The target is a bacterial ester cyclase, and the binder is an antibody Fv, with VH and VL each numbered sequentially along its chain.

Target sequence: MDNGPAGMIYFFNDILRPAMPDIHVTIRQQLSEGDLVTTRKTISGTQCGALLGIPATGRAVNIVVIDIVRVKDGKYLEHWGITSLPEVLSQLQN

Starting design: VH: QVQLVQSGAEVKKPGESVKVSCKASGYTFTDKTMHWVRQAPGQGLEWMGWIYPRADVTQYNEKFKGRVTITADKSTSTAYMELSSLRSEDTAVYYCARKTFAFDYWGQGTTVTVSS VL: DIQMTQSPSSLSASVGDRVTITCKASQNIDDFLAWYQQKPGKAPKLLISSADDLQSGVPSRFSGSGSGTDFTLTISSLQPEDFATYFCQQYGDGPYTFGQGTKVEIK

The site spans loops around Pro21, Cys48 and Thr57, nearby strands carrying His24, Thr46 and Gly58 to Asn62, and a helix bearing Pro18. Binder residues are always marked VH or VL, and unmarked residues are the target's. Every structure and outcome here is a computed prediction, not a laboratory measurement. Each design is built from and compared with the incumbent, the best so far.

With leucine in place of VH Thr33 and arginine in place of VL Tyr96, does binding match, exceed or fall short of the starting design's? It is predicted to fall far short. VH Thr33 originally rests against Cys48, and VL Tyr96 hydrogen-bonds to the Gly58 backbone. The variant has no reliable pose, so neither substitution can be singled out.

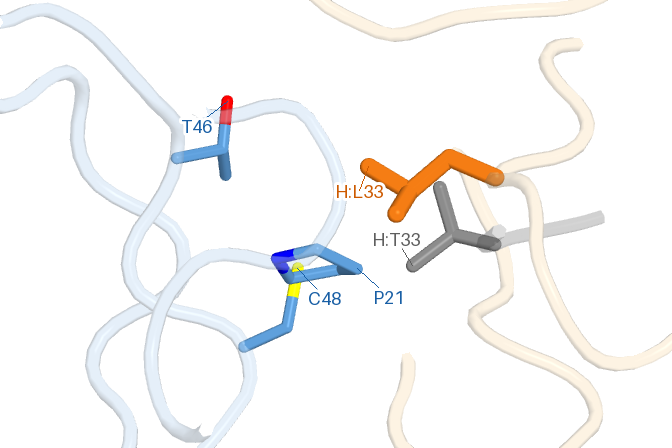
Leucine in place of VH Thr33 near Pro21, Thr46 and Cys48, with the old side chain gray, the new one orange and target residues blue. Dashes in these pictures mark polar contacts in a single prediction; the text counts only contacts that most of the models share.

Does glutamine in place of VH Phe101 make a better or worse binder? Better, by prediction, and it becomes the incumbent. Phenylalanine only presses against His24, whereas glutamine keeps that contact and adds a hydrogen bond, so an amide seems to suit this polar ring. VH Tyr52 also reaches Gly49, though hydrogen bonds from VH Lys99 to Thr46 and VL Tyr96 to Gly58 drop out.

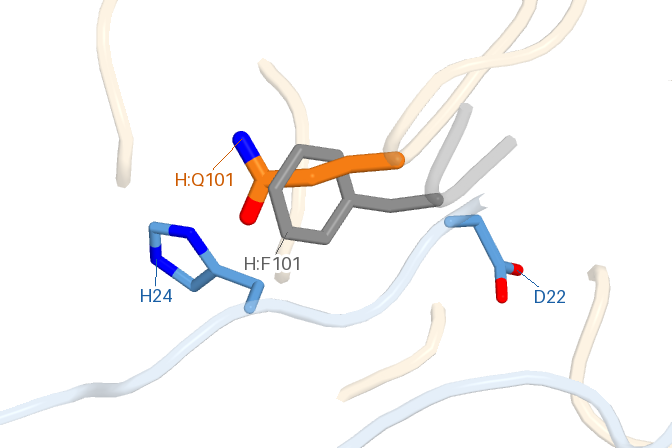
Glutamine in place of VH Phe101, with Asp22 and His24.

Do aspartate in place of VH Thr100 and glutamate in place of VL Asp31 improve the fit? Yes, predicted binding improves, and both carry forward. VH position 100 only grazes Asp22 either way. The longer acid at VL 31 trades a salt bridge with Arg28 for a hydrogen bond to Asn62. VH Lys99 regains Thr46, and VH Gln101 forms hydrogen bonds with Asp22. The gain may lie in this network, but cannot be assigned to either substitution.

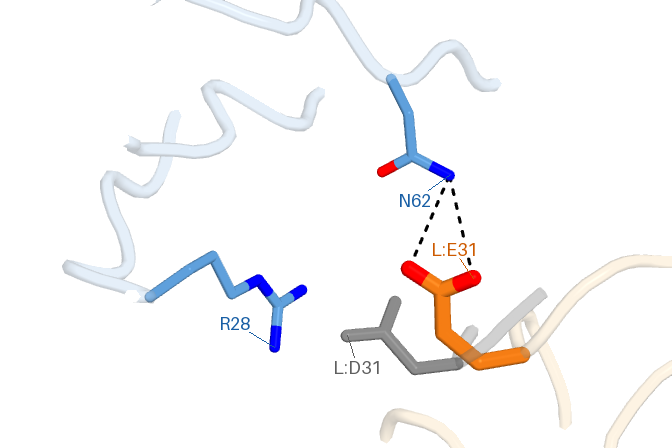
Glutamate in place of VL Asp31, with Arg28 and Asn62.

How does binding compare with lysine in place of VH Thr33 and phenylalanine in place of VH Tyr52? It is predicted to be far weaker, with no dependable pose. VH Tyr52 normally hydrogen-bonds to the Pro18 backbone and lies against Pro18, Pro21, Cys48 and Gly49. Phenylalanine lacks the hydroxyl for that bond, while lysine brings a long, charged chain toward Cys48. Either could be responsible.

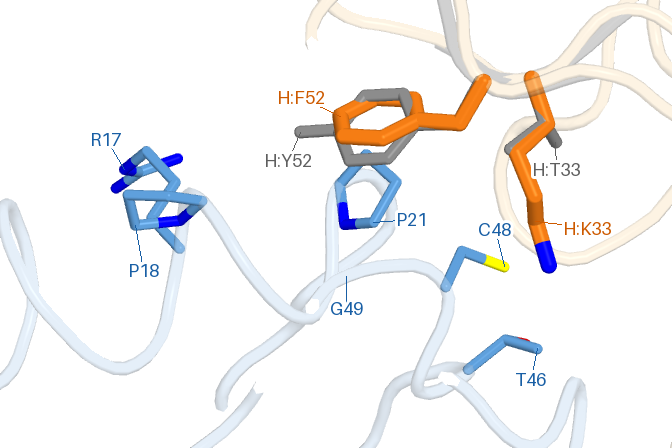
Phenylalanine in place of VH Tyr52 and lysine in place of VH Thr33, overlaid on the incumbent's pose with Arg17, Pro18, Pro21, Thr46, Cys48 and Gly49.

Is a design with glycine in place of VH Ala102 and alanine in place of VL Gly92 preferable? Yes, it is expected to bind better and takes over as incumbent. VH position 102 has no lasting target contact before or after, and VL 92 keeps its backbone hydrogen bond with Ala60. VH Gln101 shifts its hydrogen bonding from Asp22 back to His24, and VL Asp93 eases off Arg59. The contacts offer no clear explanation, though the loops may settle differently.

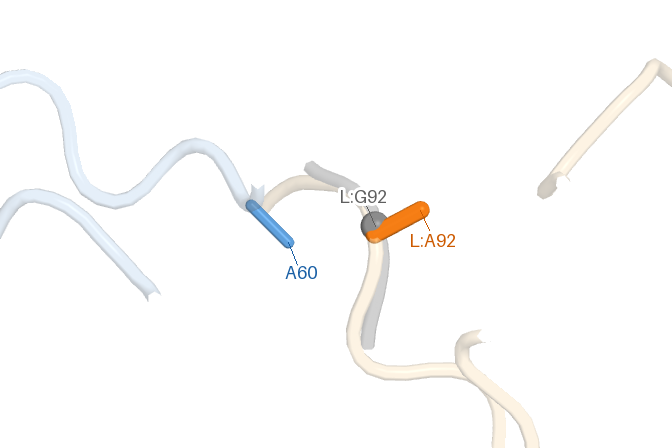
Alanine in place of VL Gly92, with Ala60.

Is complementarity improved by threonine in place of both VH Val57 and VH Asp100? No, predicted binding is about the same, and the incumbent stays. Where valine only brushes Cys48 and Ala56, VH Thr57 hydrogen-bonds to the Cys48 backbone and rests on Ala56. VH position 100 remains peripheral. The loss of the bonds from VH Lys99 to Thr46 and VH Gln101 to His24 may cancel the gain.

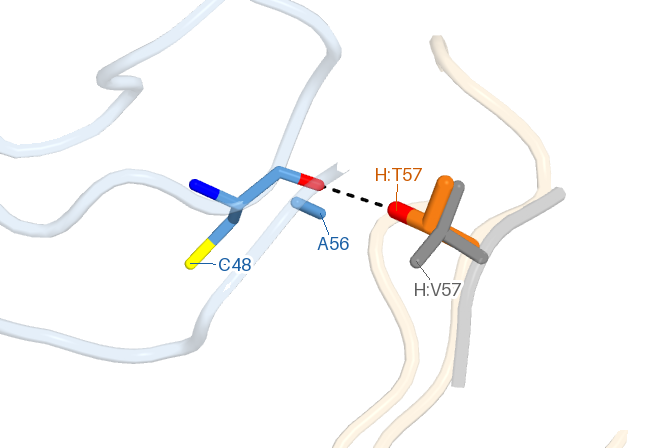
Threonine in place of VH Val57, with Cys48 and Ala56.

Is binding retained with asparagine in place of VH Tyr52 and glutamate in place of VH Asp100? No, the prediction falls far short and yields no trustworthy pose. VH Asp100 only skims Pro21 and Asp22, so the tyrosine is the likelier loss. Asparagine can hydrogen-bond, but lacks the reach and broad ring that cover the prolines.

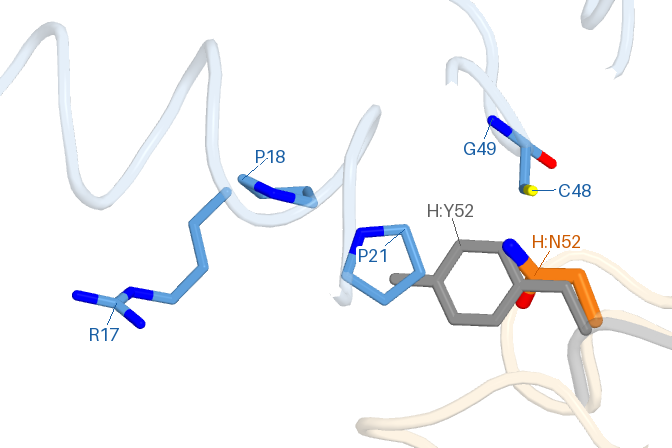
Asparagine in place of VH Tyr52, overlaid on the incumbent's pose with Arg17, Pro18, Pro21, Cys48 and Gly49.

Do leucine in place of VL Phe32 and phenylalanine in place of VL Tyr96 bind better or worse? Far worse, as modelled. The VL Phe32 ring lies along Ala60, Val61 and Asn62, whereas leucine just grazes Ser44 and Ala60. VL Phe96 cannot hydrogen-bond to the Gly58 backbone and only brushes Thr46. Hydrogen bonds to Thr57, Thr46 and Asn62 also vanish, and VL Glu31's new salt bridge with Arg28 apparently cannot compensate.

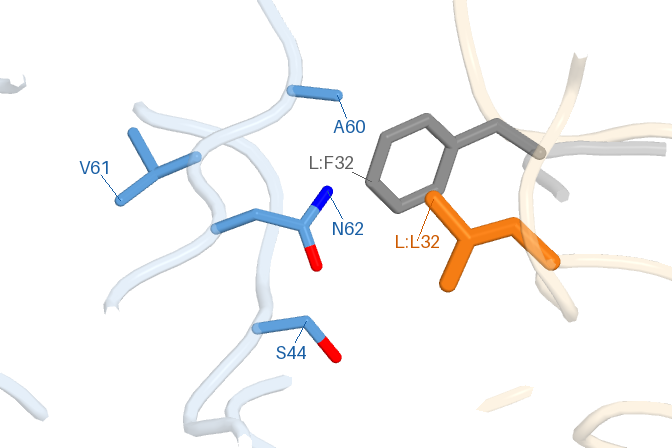
Leucine in place of VL Phe32, with Ser44, Ala60, Val61 and Asn62.

Do glycine in place of VH Asp31 and arginine in place of VH Thr33 give a closer fit? No, predicted binding worsens greatly, and the antibody sits differently. Glycine gives up a faint contact with Pro21. Arginine leaves Cys48 and only skims Asp22, Thr46 and Ala60, suggesting that it is too large for the threonine's spot, although it is not tested alone.

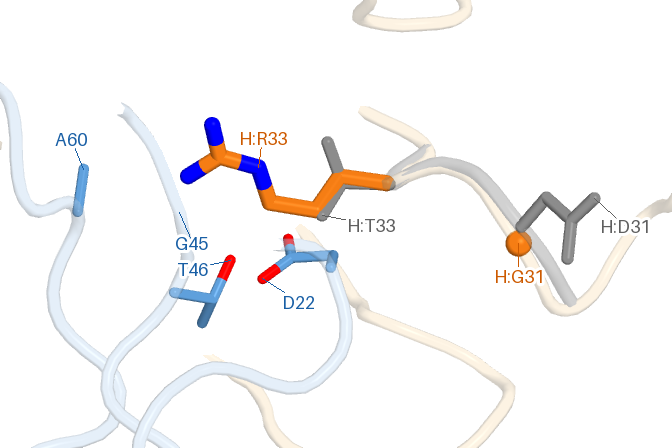
Arginine in place of VH Thr33 and glycine in place of VH Asp31, with the incumbent overlaid on the variant's pose near Asp22, Gly45, Thr46 and Ala60.

Does leucine in place of VL Phe32, by itself, match the incumbent? It falls short in predicted binding. Contact with the strand shrinks to a light touch on Ala60, and neighbouring VL Glu31 loses Asn62. A flat ring appears to cover this surface better than a branched chain. The drop is smaller than when VL Phe96 accompanies it, which suggests that the VL Tyr96 hydroxyl matters too.

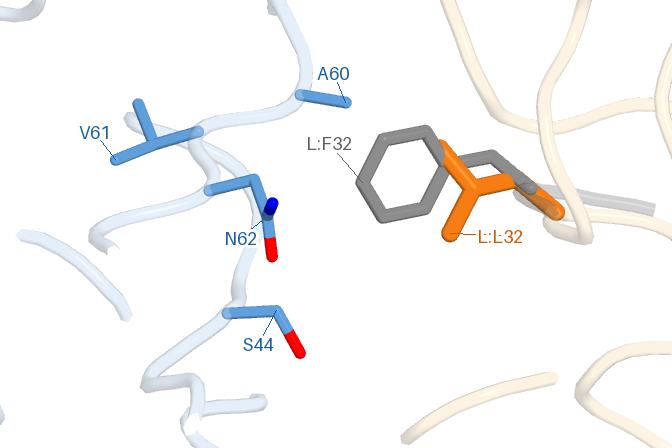
Leucine in place of VL Phe32, with Ser44, Ala60, Val61 and Asn62.

Would histidine in place of VH Tyr52 and phenylalanine in place of VH Gln59 make a stronger binder? No, a far weaker one is predicted, in a different pose. Histidine lies against Asp22, Thr46 and Cys48, abandoning the prolines. Phenylalanine cannot reproduce the glutamine's hydrogen bond to the Thr57 backbone and only brushes Gly58 and Arg59. Losing two backbone anchors plausibly lets the antibody shift.

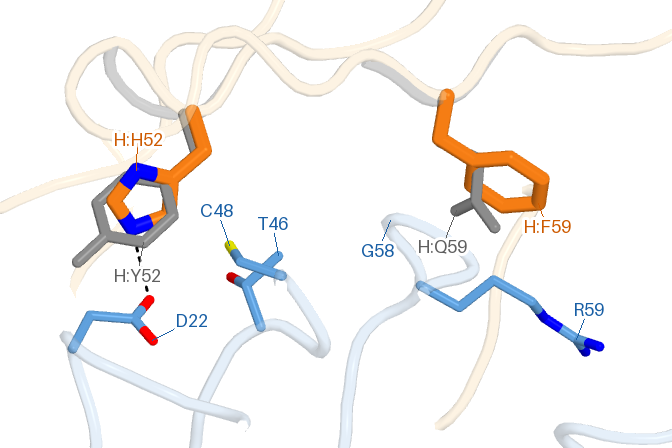
Histidine in place of VH Tyr52 and phenylalanine in place of VH Gln59, with the incumbent overlaid on the variant's pose near Asp22, Thr46, Cys48, Gly58 and Arg59.

Do threonine in place of VH Gln101 and glycine in place of VL Asp93 improve the interface? No, computed binding worsens. Threonine is polar but seems too short to bond with His24, merely grazing it and Asp22. Glycine gives up only light contacts with Thr57 and Arg59, so the glutamine is the more probable loss.

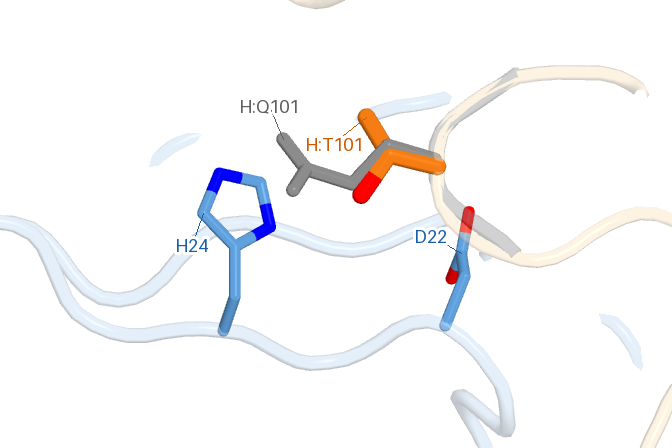
Threonine in place of VH Gln101, with Asp22 and His24.

Where does valine in place of VH Tyr52 leave binding? Far below the incumbent's, by prediction, with no credible pose. This lone substitution shows how heavily the modelled complex depends on the tyrosine. Valine offers neither a hydroxyl for the Pro18 backbone nor a ring to span the prolines, Cys48 and Gly49.

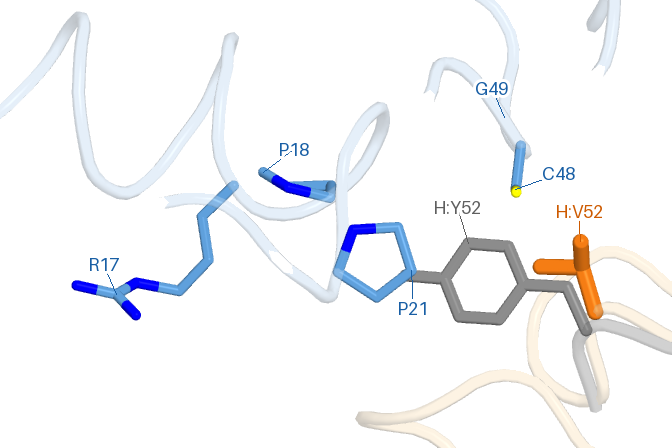
Valine in place of VH Tyr52, overlaid on the incumbent's pose with Arg17, Pro18, Pro21, Cys48 and Gly49.

Is binding better or worse with leucine in place of VH Thr33 and serine in place of VL Ala92? It is predicted to be worse. Serine keeps the backbone bond with Ala60, and VL Asp93 closes on Arg59. Leucine touches Pro21 as well as Cys48, but adjacent VH Lys32 loses its hydrogen bond to the Pro21 backbone. The added bulk may nudge that loop, though serine could also contribute.

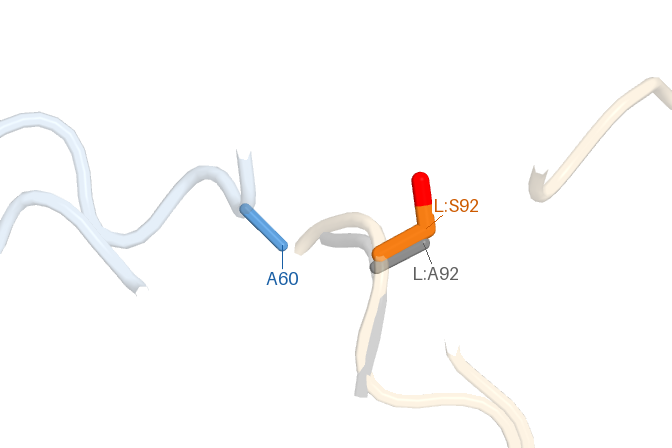
Serine in place of VL Ala92, with Ala60.

Does asparagine in place of VL Asp93 improve complementarity? No, predicted binding is essentially unchanged, and the incumbent stays. Both residues only skim Thr57, Gly58 and Arg59, so the negative charge seems to add little despite the nearby arginine.

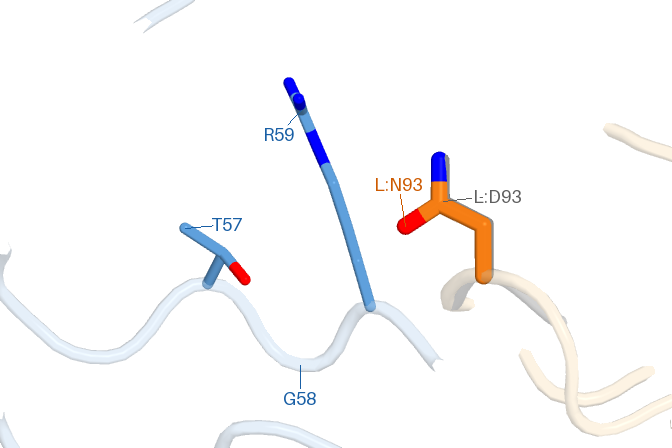
Asparagine in place of VL Asp93, with Thr57, Gly58 and Arg59.

The best design overall carries VH Asp100, VH Gln101, VH Gly102, VL Glu31 and VL Ala92. It is predicted to bind far better than the start, with a confidently modelled interface.

Final design: VH: QVQLVQSGAEVKKPGESVKVSCKASGYTFTDKTMHWVRQAPGQGLEWMGWIYPRADVTQYNEKFKGRVTITADKSTSTAYMELSSLRSEDTAVYYCARKDQGFDYWGQGTTVTVSS VL: DIQMTQSPSSLSASVGDRVTITCKASQNIDEFLAWYQQKPGKAPKLLISSADDLQSGVPSRFSGSGSGTDFTLTISSLQPEDFATYFCQQYADGPYTFGQGTKVEIK

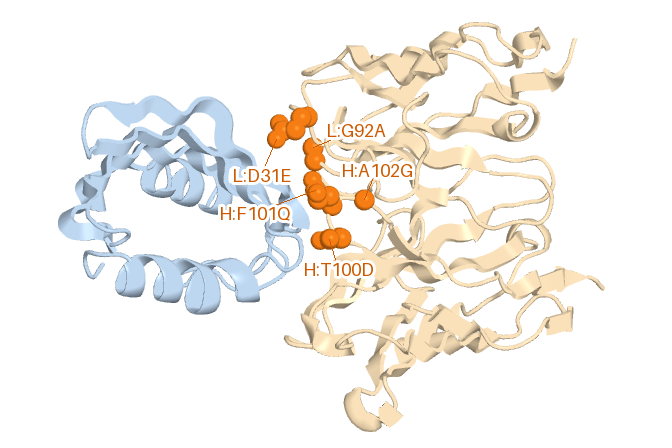
The final complex, with the target pale blue, the binder pale orange and side chains that differ from the start as orange spheres.

What does this target want from a binder? The predictions favor tyrosine at VH 52, covering the prolines and bonding to the Pro18 backbone, with compact VH Thr33 and aromatic VH Trp50 against Cys48. They favor glutamine's polar reach at VH 101 for His24, and a flat ring at VL 32 along Ala60 to Asn62. The best design also holds the target's backbone through VH Lys32, VH Gln59, VL Ala92 and VL Tyr96, while VH Lys99 pairs with Asp22 and Thr46, and VL Glu31 with Asn62. VH 57, VH 100 and VL 93 appear more tolerant. The predictions argue against replacing VH Tyr52 or shrinking VL Phe32 and, from paired substitutions only, against enlarging VH Thr33, shortening VH Gln101 or removing the hydrogen-bonding groups of VH Gln59 and VL Tyr96.